# Mutating a minibinder against ribosomal protein bS16

The target is the bacterial small ribosomal subunit protein bS16.

Target sequence: MAVKIRLKRMGSKKAPFYRVVVADSRSPRDGRFIEEIGYYNPVAQPAVVKIDTDKAVQWILNGAAPTDTVRNLLSKEGVMAKVHETKYGK

Starting binder sequence: SNEYEVDLNEYNLDDPQILKQLAKQAKNFDPDEIERLMNMSDDELVEYVYKSEDKDEKYLLAIIAKAYRKYLEYEAQQ

Here is the predicted structure of the unmutated complex.
């Protein structure tokens, strides 16, 4: 069963923000997700990126595939470096 | 009730604070993709989002790219 980490747009039309969610890759865009692990508000001042990095690392090690967009955010938050350290050690 | 609607005007890009904030987000994403998108027309951006599997994410990239282009034009006039 393929699991992905993707953004889900939330909020009103004039104030959208994004949740970072773990979902089955077969689930519809509007469908249920397994877990919310963060959120992203690009127009807050300052912009808000809040990711539970320990959960993100655990999901990726367990085979979850972040989308390219989420991967870029995770890299900026240090998640991908932590995944690499855990897989290959020291 | 049917298709994903792409509204490139959901954020008010005439508001300098919103414009600047969205343009600054470009640094968080792939610069080659942002450059490609910022050179697209509104019609091309709508198609880019509509054709994608991850429409929410591609909408975000399209809006950031549009804001970045508009912000560069705004800065050139300061």
């Amino acid at each position: 069963m393929a699991v992905k980490i993707r953004l889900k747009r939330m909020g009103s039309k004039k104030a959208p923000f994004y949740r970072v969610v773990v979902a089955d890759s077969r689930s519809p865009r509007d469908g249920r997700f397994i877990e919310e692990i963060g959120y992203y508000n690009p127009v807050a001042q300052p912009a808000v990126v809040k990711i539970d990095t320990d959960k993100a690392v655990q999901w990726i090690l367990n085979g979850a595939a972040p989308t390219d967009t989420v991967r870029n955010l995770l890299s900026k938050e240090g998640v991908m470096a932590k995944v690499h350290e855990t897989k290959y050690g020291k | 009730s049917n298709e994903y609607e792409v509204d490139l005007n959901e954020y008010n890009l005439d508001d300098p604070q919103i414009l600047k904030q969205l343009a600054k987000q470009a640094k968080n994403f792939d610069p080659d993709e942002i450059e490609r998108l910022m050179n697209m027309s509104d019609d091309e951006l709508v198609e880019y989002v509509y054709k994608s599997e991850d429409k929410d994410e591609k909408y975000l990239l399209a809006i950031i790219a549009k804001a970045y282009r508009k912000y560069l034009e705004y800065e050139a006039q300061q």

All structures and binding effects here come from computation rather than measurement, so they may be mistaken.

## Round 1: Q17→N

Q17→N, in helix 1 of the binder, leaves predicted affinity essentially unchanged. The glutamine only grazes target Q45, and the shorter asparagine does the same, so amide reach seems to matter little here. The starting design remains the template, the best design so far on which each round builds.

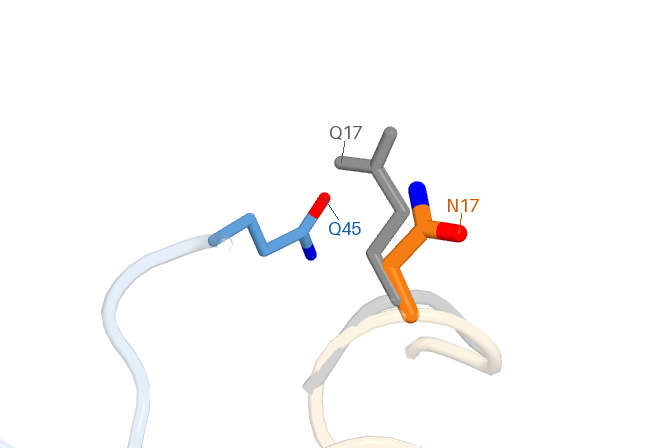
Binder Q17→N beside target Q45, with the old side chain in gray, the new one in orange and the target residue in blue. The close-ups each come from a single predicted structure, whose polar contacts are dashed; some don't hold up in repeat predictions, and the text doesn't count them.

## Round 2: Y4→E

The binder loop mutation Y4→E is predicted to be tolerated, without benefit. The tyrosine rests against target R29, while the glutamate finds no lasting partner, although its charge could suit an arginine. The contact made by the ring appears dispensable. The template keeps Y4.

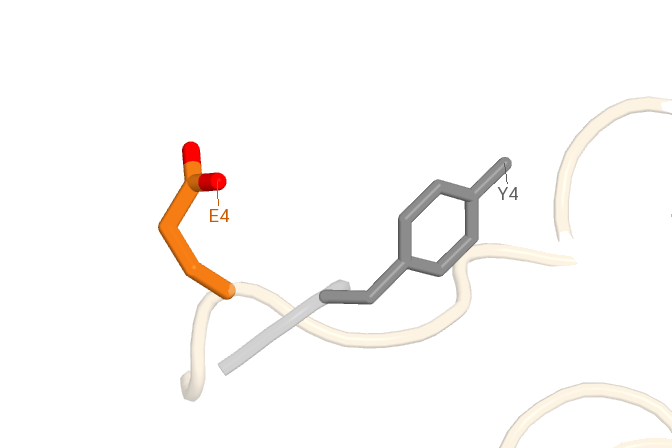
Binder Y4→E, with the old binder overlaid on the new pose and no target residue near enough to draw.

## Round 3: Q25→R

Predicted affinity decreases with Q25→R in helix 1. The glutamine hydrogen-bonds to target Y40 and lies against both Y40 and P42. Arginine touches target P42 and A47 but abandons Y40. Binder F29 also loses contact with that tyrosine, and binder Q21 loses its hydrogen bond to the target A44 backbone. A neutral amide probably fits this patch better than a long, charged side chain. Q25 stays.

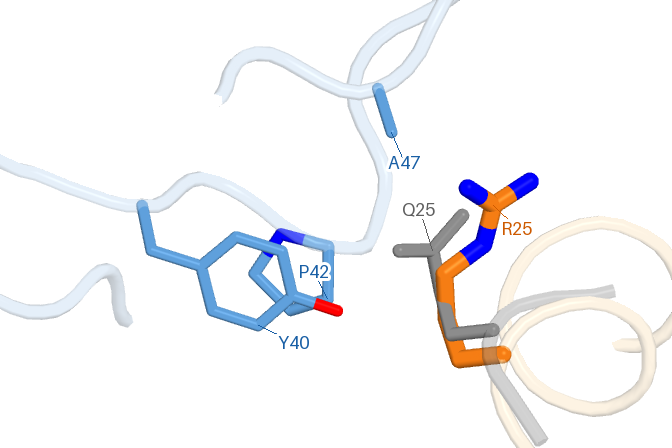
Binder Q25→R with target Y40, P42 and A47.

## Round 4: Y4→F and F29→K

Together, the loop mutations Y4→F and F29→K are expected to hurt binding. In the template, binder Y4 meets target R29, and binder F29 sits against target Y40, T69 and L73. The variant cannot be placed reliably on the target, so its contacts are unknown. Putting a charge on a largely nonpolar patch is a plausible cause, but neither mutation is tested alone. Both are dropped.

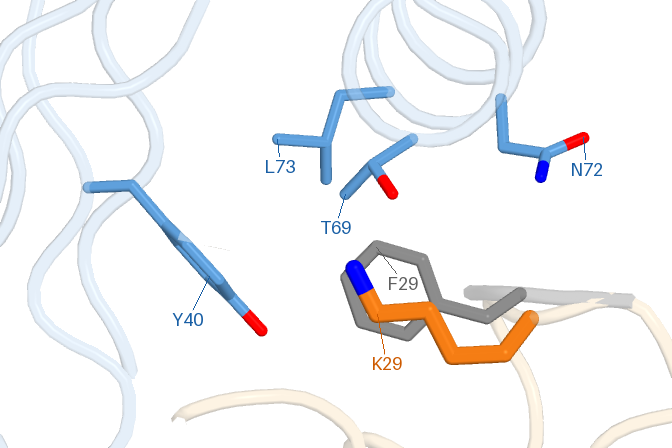
Binder F29→K, with the variant overlaid on the earlier design's pose, beside target Y40, T69, N72 and L73.

## Round 5: K27→Y

K27→Y, in helix 1, makes no appreciable difference to predicted affinity. Lysine and tyrosine each just brush target K76. Removing a positive charge near another might relieve repulsion, but these side chains seem too loosely associated for that to matter. The template is unchanged.

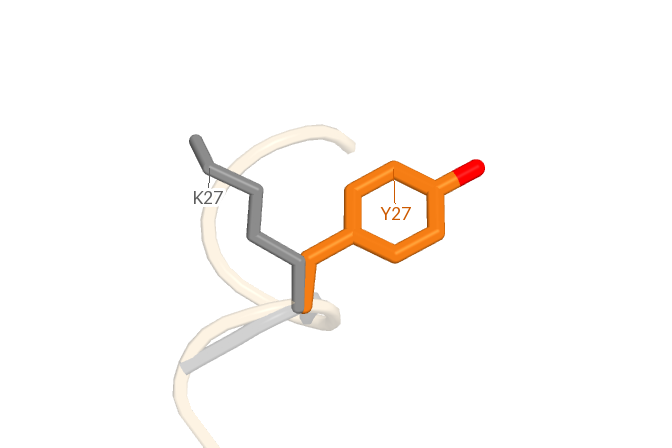
Binder K27→Y, with no target residue within drawing distance.

## Round 6: N28→S

At the next position of helix 1, N28→S is predicted to be neutral. The asparagine skims target Y40, N72, L73 and K76, whereas the smaller serine settles against K76. Elsewhere, binder D56 loses its salt bridge with target R29. These changes may cancel, or both may be minor. The mutation is not kept.

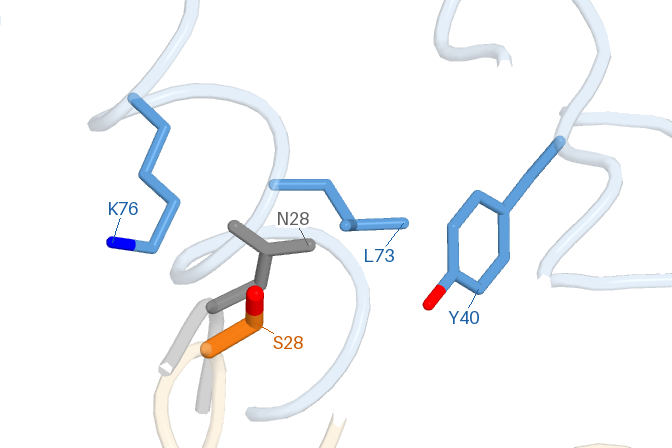
Binder N28→S with target Y40, L73 and K76.

## Round 7: L60→A

L60→A, in helix 4, is predicted to be damaging. Leucine spans a hydrophobic surface formed by target Y18, Y40 and P42, while alanine reaches only Y18. A lone methyl group probably leaves too much of this surface uncovered. The template retains the leucine.

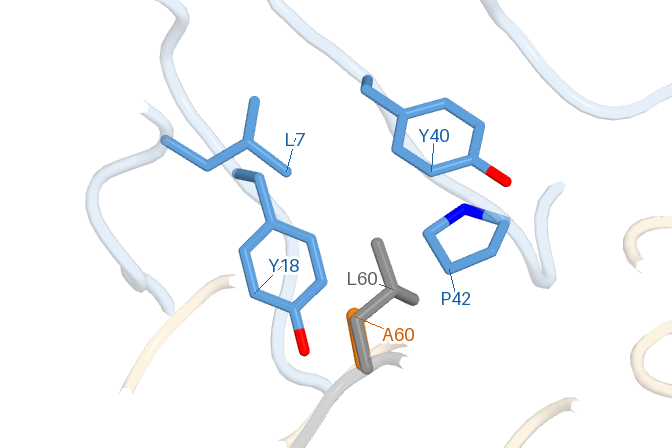
Binder L60→A with target L7, Y18, Y40 and P42.

## Round 8: Q25→D and E57→Q

Predicted affinity decreases sharply when Q25→D in helix 1 is combined with E57→Q in helix 4. In the template, binder Q25 hydrogen-bonds to target Y40. Binder E57 nestles among target R6, L7, T67 and T69, hydrogen-bonding to T67 and the L7 backbone.

No dependable bound arrangement emerges for the variant. Aspartate may be too short to replace the glutamine, and neutralizing E57 may weaken its hydrogen bonds, but the two effects cannot be separated. Neither mutation is carried forward.

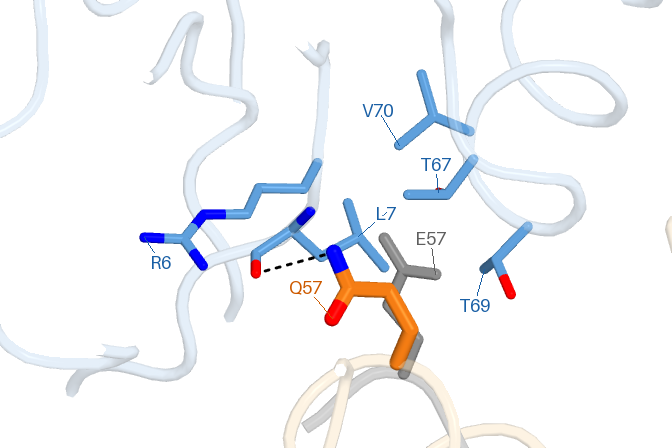
Binder E57→Q with target R6, L7, T67, T69 and V70.

## Round 9: D15→N and D54→E

With the loop mutations D15→N and D54→E, predicted affinity increases. Binder position 15 has no persistent target contact in either form. At position 54, glutamate preserves the salt bridge to target K4 and also lies against target R6 and T67.

The extra methylene plausibly adds contact while keeping the charge paired, although an indirect contribution from N15 cannot be excluded. Both mutations enter the template.

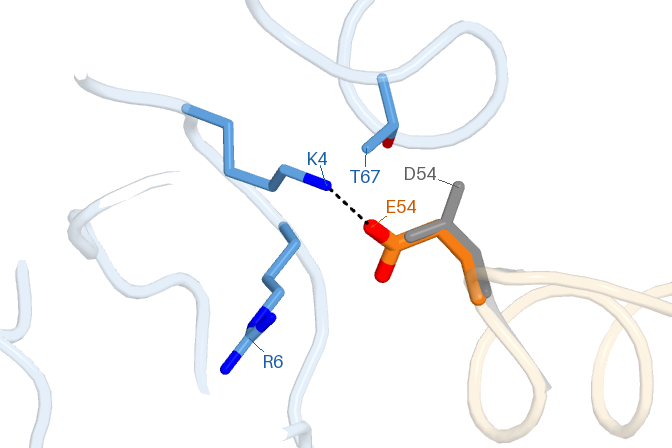
Binder D54→E with target K4, R6 and T67.

## Round 10: K70→L

K70→L, in helix 4, is expected neither to help nor to hurt. Neither side chain engages the target consistently. Elsewhere, binder Q21 gains a hydrogen bond to the target V43 backbone and binder L60 loses contact with target P42, with no evident net effect. The template keeps K70.

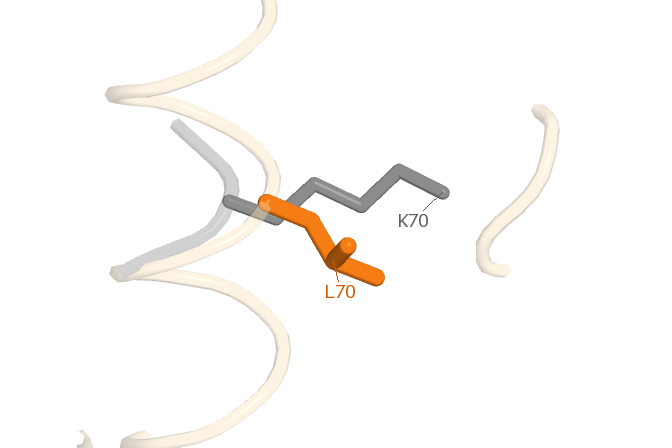
Binder K70→L, with no target residue close enough to show.

## Round 11: Y59→H

Y59→H, also in helix 4, is predicted to be advantageous. The tyrosine leans against target R9, whereas histidine forms a hydrogen bond with it. An unprotonated ring nitrogen can accept a hydrogen bond from arginine, which may explain the gain.

Other contacts shift too. The backbone of binder N9 gains a hydrogen bond to target K14, binder E10 moves from target K13 to P16, and binder L60 slips away from target P42. H59 joins the template.

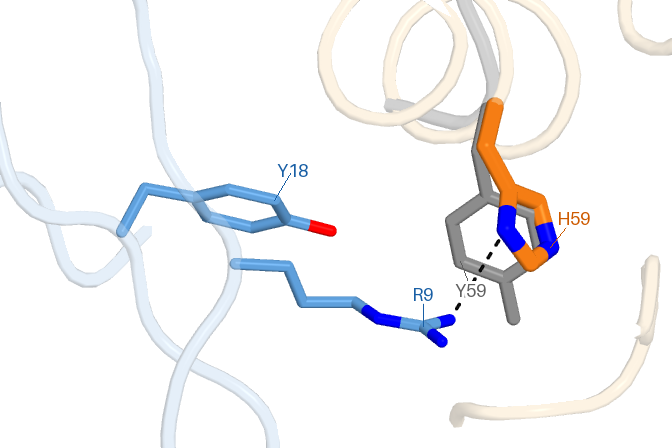
Binder Y59→H with target R9 and Y18.

## Round 12: E10→A

The loop mutation E10→A increases predicted affinity. The glutamate touches target R9 and P16 and forms a salt bridge with R9, while alanine keeps only the P16 contact.

The contacts alone do not explain the improvement. One possibility is that the salt bridge fails to repay the cost of immobilizing the glutamate and stripping away its water, especially with binder H59 already engaging the same arginine. A10 is carried forward.

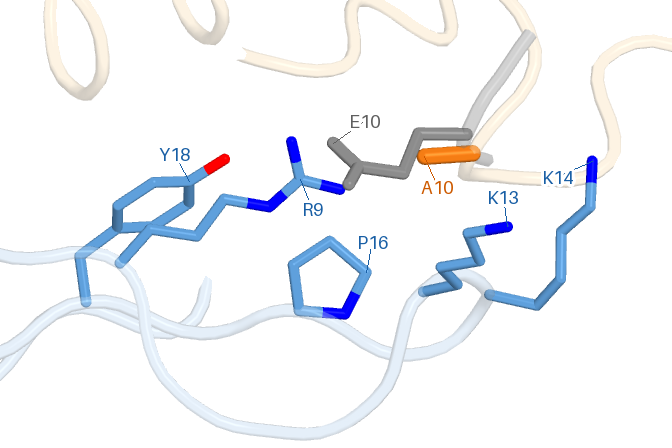
Binder E10→A with target R9, K13, K14, P16 and Y18.

## Round 13: L22→M and L60→V

Pairing L22→M in helix 1 with L60→V in helix 4 is predicted to be severely damaging. Methionine keeps the leucine's contacts with target P42 and V43. Valine retains target Y18 but no longer reaches Y40, and binder L61 picks up a contact with target T69.

The lost Y40 contact echoes round 7, and a beta-branched valine is also less suited to a helix. Still, the more flexible methionine may share responsibility. Both leucines stay in the template.

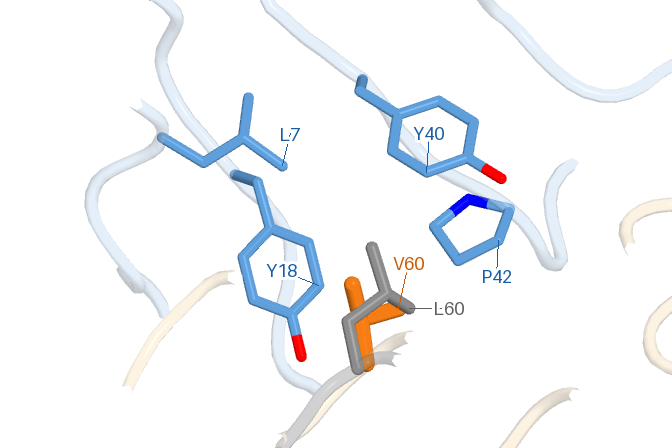
Binder L60→V with target L7, Y18, Y40 and P42.

## Round 14: A10→E and H59→Q

A10→E in the loop and H59→Q in helix 4 together decrease predicted affinity. The restored glutamate keeps target P16, regains the salt bridge with R9 and adds a hydrogen bond to Y18. Glutamine makes only glancing contact with target R9, losing the histidine's hydrogen bond. Salt bridges from binder E5 to target K13 and from binder D7 to target K14 disappear, as does the contact between binder Y11 and target P42.

Round 12 suggests that the glutamate accounts for some of the loss, but the glutamine's share is unknown. The template keeps A10 and H59.

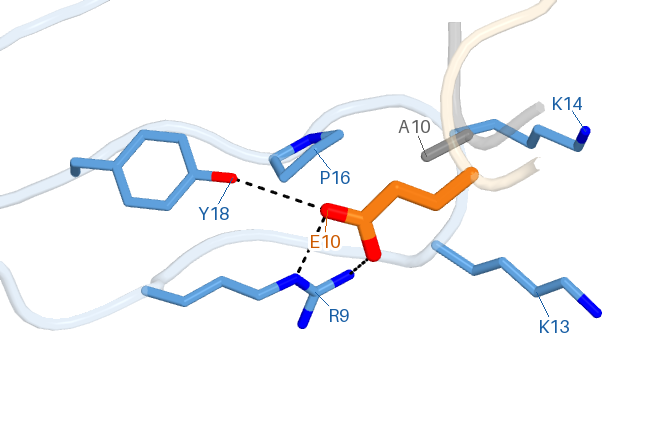
Binder A10→E with target R9, K13, K14, P16 and Y18.

## Round 15: N28→E

Predicted affinity holds steady with N28→E in helix 1. The asparagine lightly touches target Y40, N72, L73 and K76. Glutamate grazes only N72 and K76, forming no salt bridge, and the backbone of binder K27 loses its hydrogen bond to target K76. As in round 6, position 28 looks permissive. The template is unchanged.

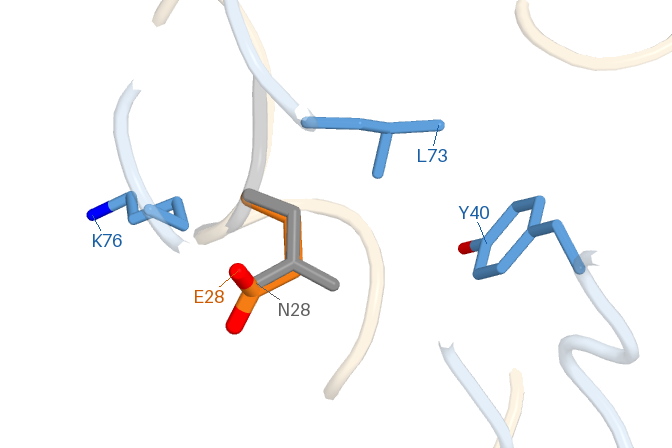
Binder N28→E with target Y40, L73 and K76.

## Round 16: L22→R

L22→R, in helix 1, is expected to hurt binding greatly. Leucine sits against target P42 and V43, and arginine trades this packing for a hydrogen bond to the P42 backbone. Binder Q21 loses contact with target V43, and binder N9 loses its backbone hydrogen bond to target K14.

New contacts from binder D7, Q25 and N28 to target K13, A47 and L73, respectively, do not compensate. The likely problem is a bulky, charged group on a nonpolar surface. The mutation is discarded.

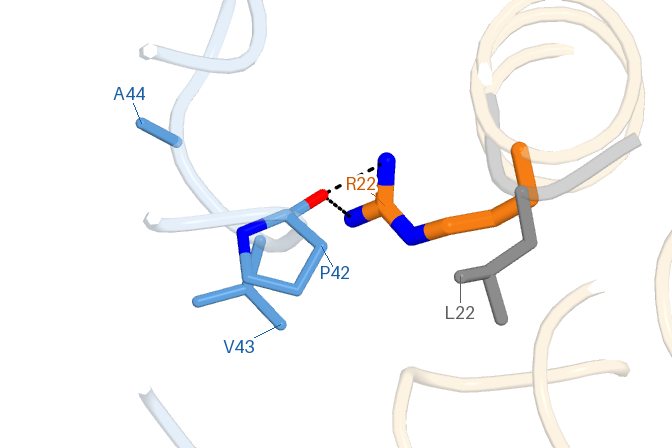
Binder L22→R with target P42, V43 and A44.

## The final design

The best design overall is the template from round 12, carrying E10→A, D15→N, D54→E and Y59→H. Its predicted affinity is far higher than that of the starting binder, and its interface is modelled with confidence.

Final binder sequence: SNEYEVDLNAYNLDNPQILKQLAKQAKNFDPDEIERLMNMSDDELVEYVYKSEEKDEKHLLAIIAKAYRKYLEYEAQQ

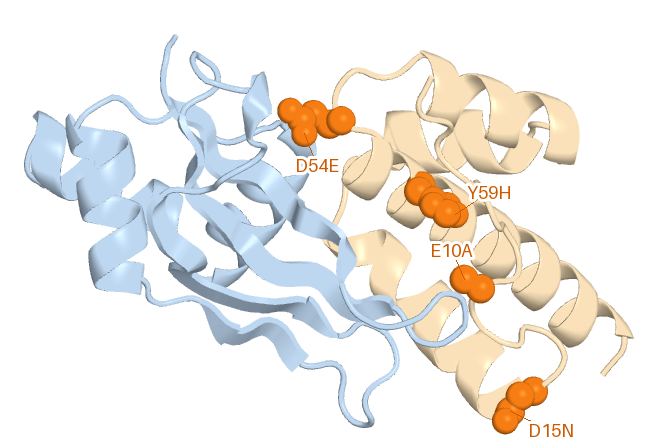
The whole final complex, with the target in pale blue, the binder in pale orange and the side chains that differ from the start as orange spheres.

## What bS16 wants from a binder

The predictions favor nonpolar cover over target Y18, Y40, P42 and V43. Leucine is the preferred residue among those tried at binder positions 22 and 60. Binder Y11 and F29 add aromatic packing, and the neutral amide of Q25 hydrogen-bonds to target Y40.

Around this patch, the favored design places polar groups precisely. Binder E57 hydrogen-bonds to the target L7 backbone, T67 and T69, while binder E54 pairs with target K4, though neither position is mutated alone. Target R9 is held by binder H59 and, through its backbone, by binder D56. At binder position 10, a small alanine is favored over a salt-bridging glutamate.

The predictions argue against arginine at binder positions 22 and 25 and against shrinking L60. Less certainly, they discourage charging F29 or neutralizing E57. The single mutations tried at binder positions 4, 17, 27, 28 and 70 are predicted to be tolerated but offer no gain.